Mutational analysis of an antibody Fv against a Bradyrhizobium DUF768 protein

The target is a DUF768 domain-containing protein from Bradyrhizobium: MSTKVREFIDFWIENSIHAFDRIGAGGASQDVAELARRCIQMARDQGISERAINAEIGNLAEYIARELAAANKAETTRRQHEKGGRSEG

The starting Fv has heavy (HC) and light (LC) chains, each numbered sequentially: VH: EVQLVQSGAEVKKPGASVKVSCKASGYNFKLKIMHWVRQAPGQGLEWIGGIIPLFGTAYYRRKFQGRVTMTADTSTSTVYMELSSLRSEDTAVYYCARNGDGRRGSKFALAYWGQGTLVTVSS VL: DVQVTQSPSSLSASVGDRVTITCRSSQSLLDSNGYTYLSWYLHKPGKAPQLLIYDISNRASGVPDRFSGSGSGTDFTLTISSLQPEDFATYYCLQSSFYTATFGQGTKVEIK

Here is the predicted structure of the unmutated complex.
Amino acid sequence: MSTKVREFIDFWIENSIHAFDRIGAGGASQDVAELARRCIQMARDQGISERAINAEIGNLAEYIARELAAANKAETTRRQHEKGGRSEG
Amino acid sequence: EVQLVQSGAEVKKPGASVKVSCKASGYNFKLKIMHWVRQAPGQGLEWIGGIIPLFGTAYYRRKFQGRVTMTADTSTSTVYMELSSLRSEDTAVYYCARNGDGRRGSKFALAYWGQGTLVTVSS
Amino acid sequence: DVQVTQSPSSLSASVGDRVTITCRSSQSLLDSNGYTYLSWYLHKPGKAPQLLIYDISNRASGVPDRFSGSGSGTDFTLTISSLQPEDFATYYCLQSSFYTATFGQGTKVEIK
């Protein structure tokens, strides 16, 4: 059960958490509360309760916020590296 | 290295069924979505549907609803697409394709493709 | 289902020409889950399709910088800034969401 819950969380994060592509635009959500609701709904469809999620990772909204922040930071770093890919030792 | 290897060509009669396989390697099979796309001779690319192997949940284009079944075997990292009640217009090359590795929306793009499987439906 | 229409259906151009292909959806590409993506593919006979552009404007790994994508809302474009002989192919846009995807009908680019 907890293995299935962990696998669900990993799958959902991998496929649903995206770096923002521009600030303030409609489109891909950066709204943690909305993302949490979508996660819970998909989990419920797979027979996974919100309680089971929280037991595995703690507060889901806080978990999603950390994942969004990491994705946004990684994307910022990637764009800086790509623009400066002409070796800046 | 990500690889998607499909089963060989099939020749079928109208009314029969075909089951095409796609064996995946080089990534965590449970963390990705597998899609099926076809191209009939002289036609464009057509999305058939996709499956989430972790759950066995599939989503089909409405046109194929009722005739297509997608399944996954996580123990062999293989996805299957079965199309029933075959017609001559189902003659096509069928591709499996996997979503991308998550760089800024690439997760919804079809980044990796199998080699294609020709299915010929003829009387 | 969202309808996606490419324009033109075919074109002929010379090496070095700038080529623009458009993709128009029948409605905004924002799905109910807040995710909608637009990608571009190159397809040559006998080969699997190749991803060129994802998320409207990002080049996939190994794709030459003469390929660029742009657009928003319902209108999207693929631009080839200087057509090369190897760019003879059919090009497709794909609108995708978490649960569905729709290809445009394709644009055949012939080098003249």

All structures and binding outcomes described here are predicted rather than measured.

The first mutant is HC K32M + HC F55L. HC K32, in CDR-H1, forms a salt bridge with target E14, while HC F55, in CDR-H2, rests against target F8 and Q46. Relative to the starting design, the pair sharply lowers predicted affinity. No reliable pose emerges, so lost charge pairing and lost aromatic packing are only possible explanations.

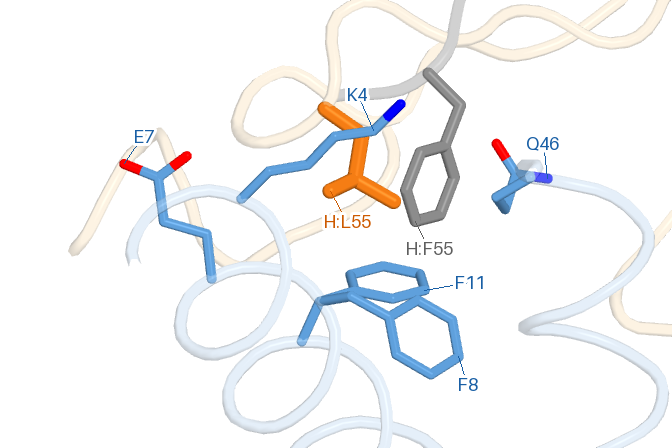
HC F55L near target E7, F8, F11 and Q46, with the old side chain gray, the new one orange and target residues blue. Only one of the repeated predictions is pictured each time, with dashes for its possible hydrogen bonds; the text follows the consensus of the predictions, so the two can differ.

HC L31N + HC F55W enlarges the same aromatic residue and replaces a CDR-H1 leucine that contacts target D10 and F11 and hydrogen-bonds through its backbone to target N15. Predicted binding drops steeply. The complex again cannot be modelled with confidence, leaving the cause unresolved.

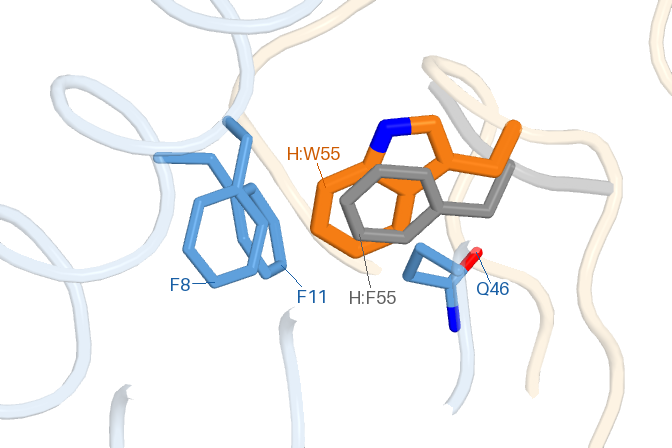
HC F55W beside target F8, F11 and Q46.

HC L31S + HC I52M + HC F55L revisits both positions and adds a CDR-H2 isoleucine that lies against target F11. The combination greatly weakens predicted binding and gives no dependable pose. All three mutants so far replace HC F55, suggesting that its ring suits the surface at target F8, although none isolates it.

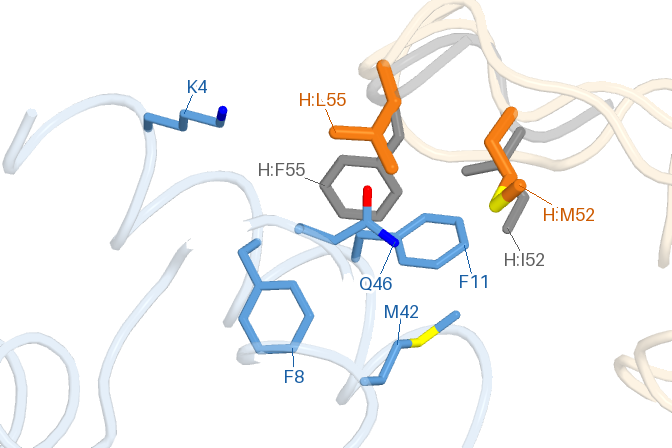
HC F55L + HC I52M, superimposed on the earlier pose, near target F8, F11, M42 and Q46.

HC S106N + LC Y54R alters a CDR-H3 residue and a framework residue, neither in steady contact with the target. The predicted effect is favorable, and this mutant becomes the working design. Neither new side chain makes a steady contact either. Elsewhere, the HC G102 backbone hydrogen-bonds to target E14, HC K107 meets target S16, LC Y37 meets target G27, and HC R104 leaves the like charge of target R78. The benefit therefore appears indirect.

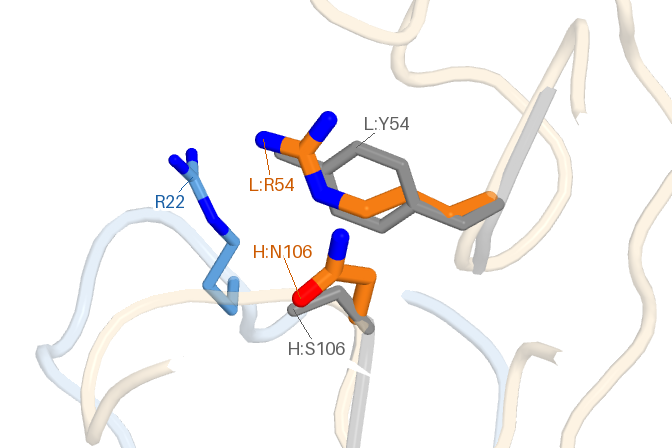
LC Y54R + HC S106N with target R22, the old binder superimposed on the new pose.

In HC R104Y + LC L29T, the original CDR-H3 arginine lies against target A71 and the CDR-L1 leucine grazes target G26. Predicted affinity stays near that of the working design, which is retained. The tyrosine contacts target A74 and E75 and the threonine has no steady partner, suggesting an even exchange of peripheral contacts.

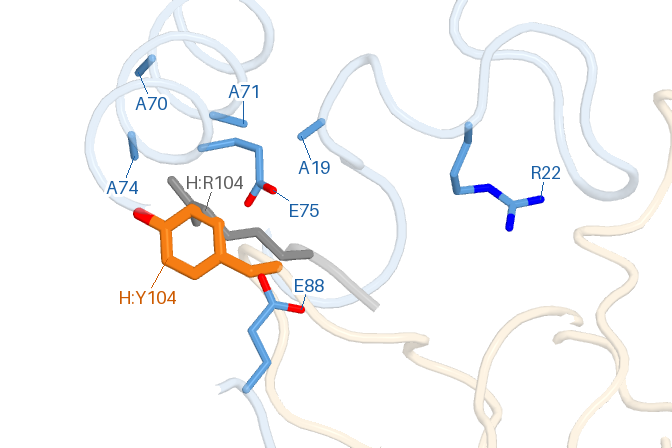
HC R104Y near target A71, A74 and E75.

HC N99D + LC Y37I replaces a CDR-H3 asparagine hydrogen-bonded to target N15 and a CDR-L1 tyrosine that contacts target H18 and G27, with hydrogen bonds to target H18 and the target A28 backbone. Computed binding falls markedly. The pose shifts, the aspartate only brushes target N15, the isoleucine disengages, and HC K107 loses its hydrogen bonds to the target backbone. Both mutations remove a hydrogen-bond donor, which may unsettle this polar network.

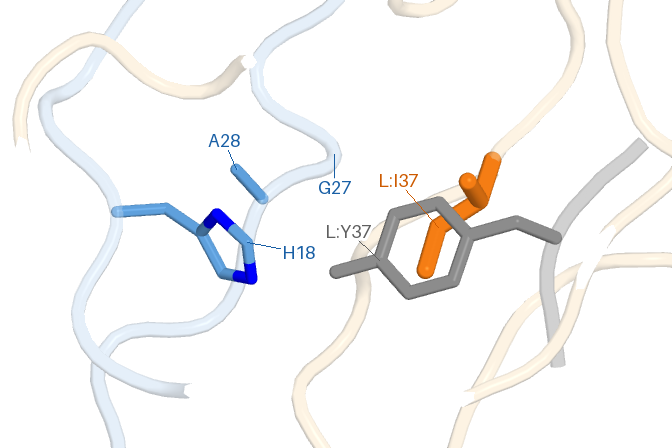
LC Y37I beside target H18, G27 and A28.

Next is HC K107G + HC F108Q + LC I56V. In CDR-H3, the lysine hydrogen-bonds to the backbone of target E14 and I17 and contacts target N15, S16 and H18, while the phenylalanine skims target N15. The CDR-L2 isoleucine touches target A25. The mutations strengthen predicted binding and are carried forward. HC Q108 now hydrogen-bonds to the target N15 backbone, whereas the glycine only grazes target H18, the valine disengages and HC G102 loses its bond. An amide plausibly suits exposed backbone better than a phenyl ring does, but the contacts do not fully explain the gain.

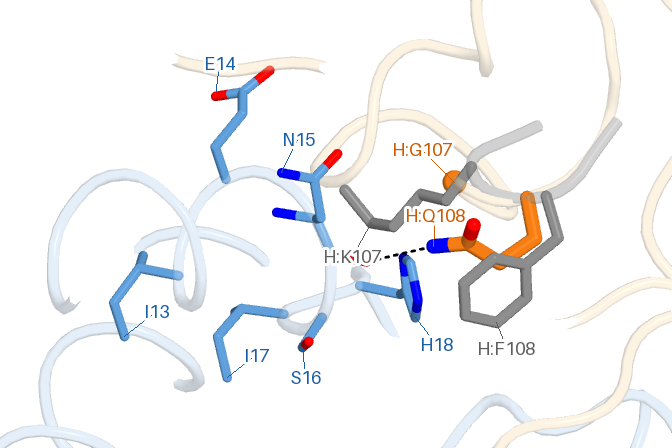
HC K107G + HC F108Q along target residues I13 to H18.

HC I33M + LC Y35D changes a CDR-H1 isoleucine on target F11 and a CDR-L1 tyrosine that lies against target R38 and hydrogen-bonds to its backbone. The predicted effect is strongly unfavorable. Methionine still reaches target F11, but aspartate scarcely meets target H18 and Q30. The shifted pose gains a salt bridge between LC D31 and target R38, yet loses the contact of HC L54 with target F11 and hydrogen bonds from HC Q108 and LC Y37. Removing the tyrosine's broad surface may contribute.

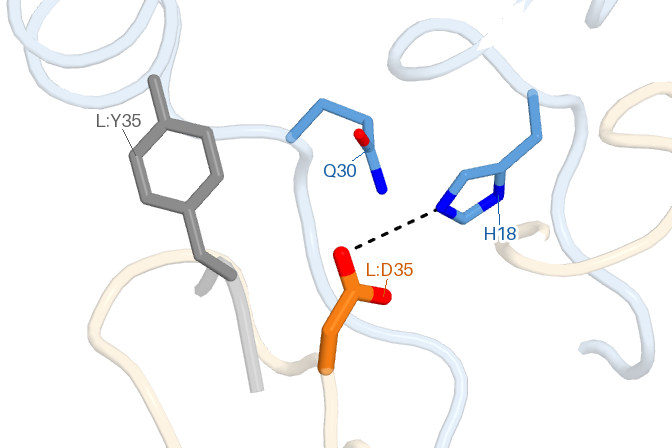
LC Y35D near target H18 and Q30, the old binder superimposed on the new pose.

HC N106I + HC G107L + LC D55W replaces two CDR-H3 residues that lightly touch target H18 and a CDR-L2 aspartate near the like-charged target D21. Against the working design, the set lowers predicted affinity. Leucine meets target N15 and tryptophan meets target H18, while isoleucine finds no steady partner. HC Q108 and LC Y35 lose their bonds to the target backbone, for which the added hydrophobic bulk apparently does not compensate.

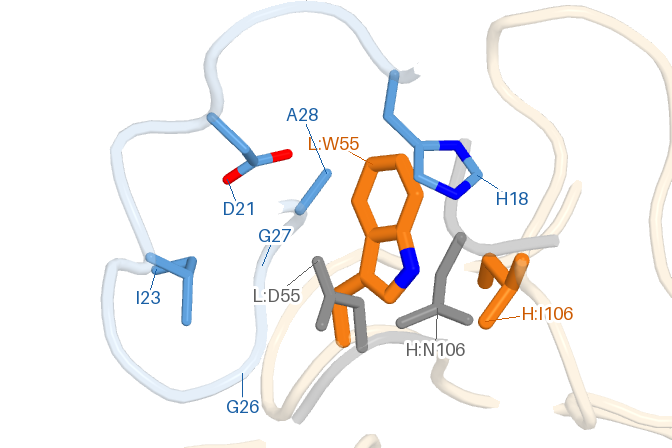
LC D55W + HC N106I near target H18, D21 and I23.

In HC K32A + HC T57L, the original lysine pairs with target E14 and hydrogen-bonds to target N15, and the CDR-H2 threonine brushes target Q46. Predicted binding holds roughly steady, and neither mutation is kept. Both new residues make only marginal contact. As the pose shifts, HC N106 gains hydrogen bonds to target E14 and N15, perhaps offsetting losses at HC K32, HC Q108 and LC Y35.

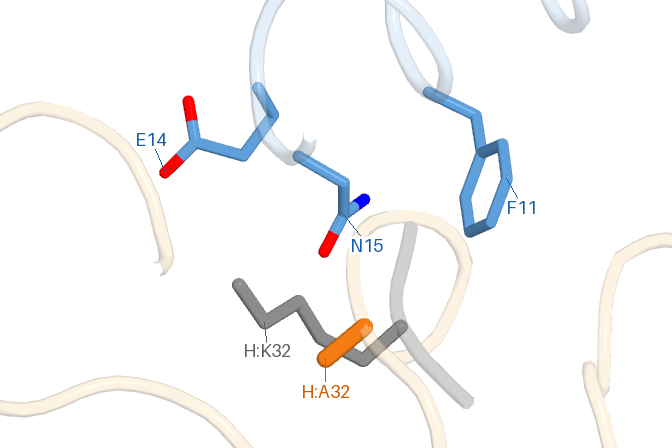
HC K32A beside target F11, E14 and N15.

HC P53V + LC N33T changes a CDR-H2 proline without steady contacts and a CDR-L1 asparagine whose backbone hydrogen-bonds to target R38. The pair strengthens modelled binding and enters the working design. Valine remains unengaged, but threonine settles against target Q30, E34, L35 and R38, hydrogen-bonding to target Q30 and, backbone to backbone, to target D31. In the new pose LC Y35 releases target R38, which pairs with LC D31, while LC S32 bonds to target E34 and HC F55 reaches target M42. Threonine's hydroxyl and methyl groups probably suit this mixed surface, although removing the proline may also help.

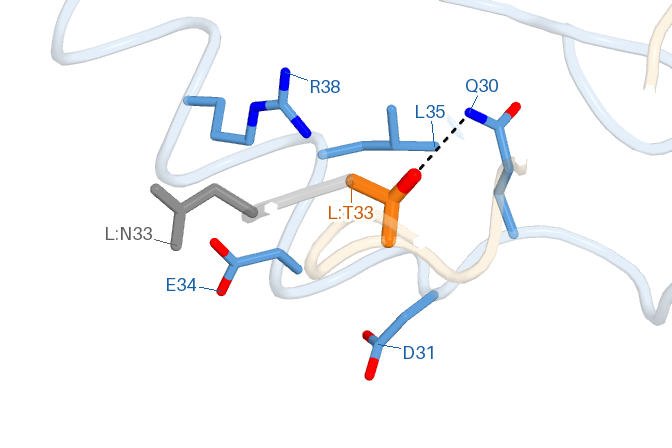
LC N33T among target Q30, D31, E34, L35 and R38, the old binder superimposed on the new pose.

HC L31K + LC D31S replaces the leucine on target D10 and F11 and the CDR-L1 aspartate paired with target R38. Predicted binding goes down. Lysine keeps the backbone bond to target N15 but lies against target E14, and serine makes no steady contact. The pose shifts, drawing HC F55 off target F11 and M42. Both the lost salt bridge and the reduced packing could contribute.

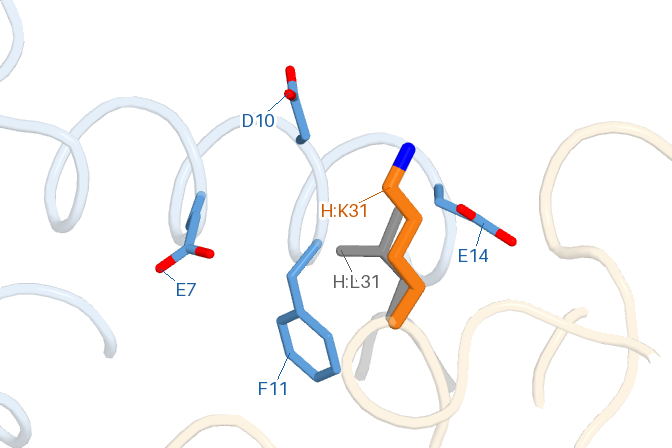
HC L31K near target E7, D10, F11 and E14.

HC K32Q + LC Y35H + LC R54H alters the lysine bound to target E14 and N15, the tyrosine now on target H18 and Q30, and the framework arginine now paired with target E75 near target R79. Compared with the working design, predicted affinity is lower. LC H35 preserves the tyrosine's contacts, but HC Q32 offers only a hydrogen bond to target E14 and LC H54 disengages. Lost charge pairing is a likely cause, though the earlier alanine mutant suggests that loss of HC K32 can be offset.

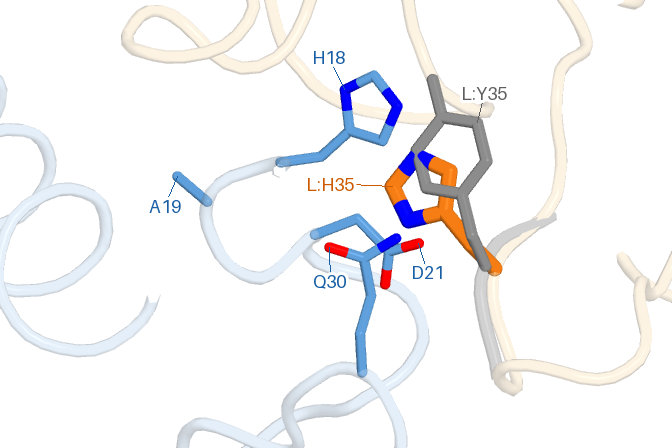
LC Y35H beside target H18, A19, D21 and Q30.

HC L54H + HC G102I replaces a CDR-H2 leucine on target E7 and F11 and a CDR-H3 glycine grazing target E14. Computed binding falls steeply. Histidine retains the leucine's partners and isoleucine reaches target I17, but the pose moves and LC T33 loses its bond to target Q30. A branched residue may restrict the loop, or histidine may be too polar beside target F11.

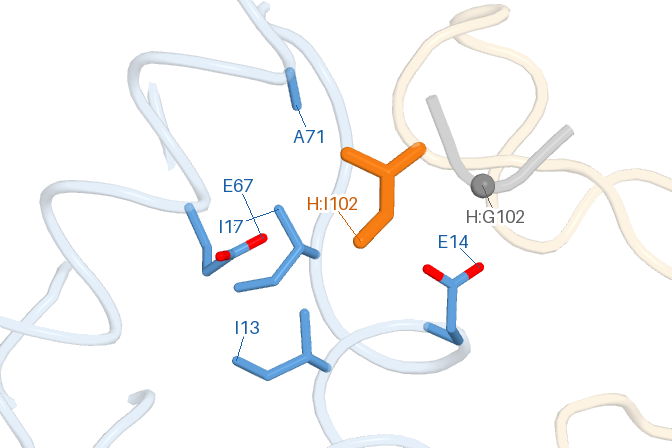
HC G102I near target I13, E14 and I17, the old binder superimposed on the new pose.

HC L31N + HC I33L changes two CDR-H1 residues on target F11, the first also touching target D10. The pair leaves predicted binding essentially unchanged and is not adopted. Asparagine keeps only the backbone bond to target N15, while the new leucine contacts target F11 and N15. This tolerance points toward HC F55W as the cause of the second mutant's decline, unless HC I33L compensates here.

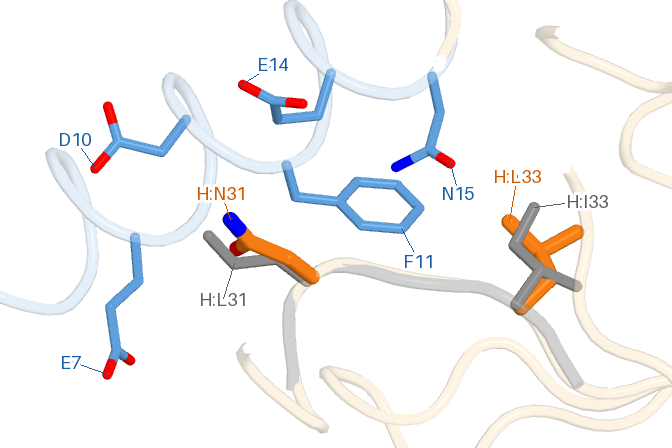
HC L31N + HC I33L near target D10, F11, E14 and N15.

The best design is thus the eleventh mutant, carrying HC P53V + HC S106N + HC K107G + HC F108Q + LC N33T + LC Y54R + LC I56V. It is predicted to bind far better than the starting Fv, through a confidently modelled interface: VH: EVQLVQSGAEVKKPGASVKVSCKASGYNFKLKIMHWVRQAPGQGLEWIGGIIVLFGTAYYRRKFQGRVTMTADTSTSTVYMELSSLRSEDTAVYYCARNGDGRRGNGQALAYWGQGTLVTVSS VL: DVQVTQSPSSLSASVGDRVTITCRSSQSLLDSTGYTYLSWYLHKPGKAPQLLIRDVSNRASGVPDRFSGSGSGTDFTLTISSLQPEDFATYYCLQSSFYTATFGQGTKVEIK

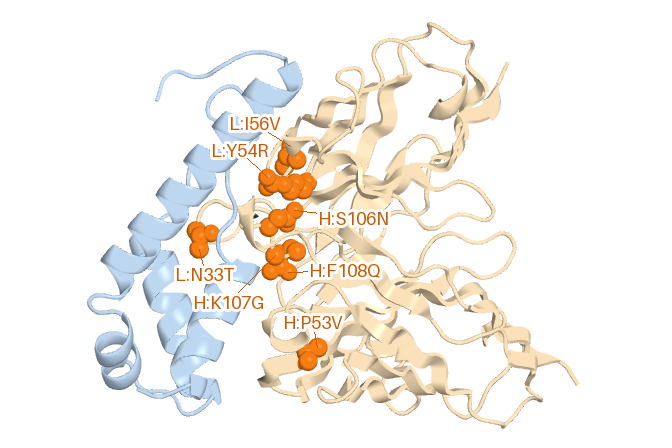
The final complex, with the target pale blue, the binder pale orange and the mutated side chains as orange spheres.

The predictions favor a hydrophobic cluster around target F11, supplied by HC L31, HC I33, HC I52, HC L54, HC F55 and LC F98. Phenylalanine appears preferable at HC 55, where it also reaches target F8, M42 and Q46, whereas HC 31 and HC 33 tolerate some change. Around target N15 and H18, they favor neutral hydrogen-bonding partners, notably HC N99 and HC Q108, with glycine at HC 107. The surface from target Q30 to R38 suits the small hydroxyl residues LC S32 and LC T33, flanked by an aromatic ring at LC 35.

Complementary charges complete the modelled interface: HC K30, HC K32 and LC R54 face target E7, E14 and E75, respectively, and LC D31 faces target R38. The predictions argue against bulky hydrophobic residues at HC 102 and HC 107, aspartate at HC 99 or LC 35, and removing salt bridges without compensating contacts. Because every mutant combines mutations, each preference at a single position remains an inference.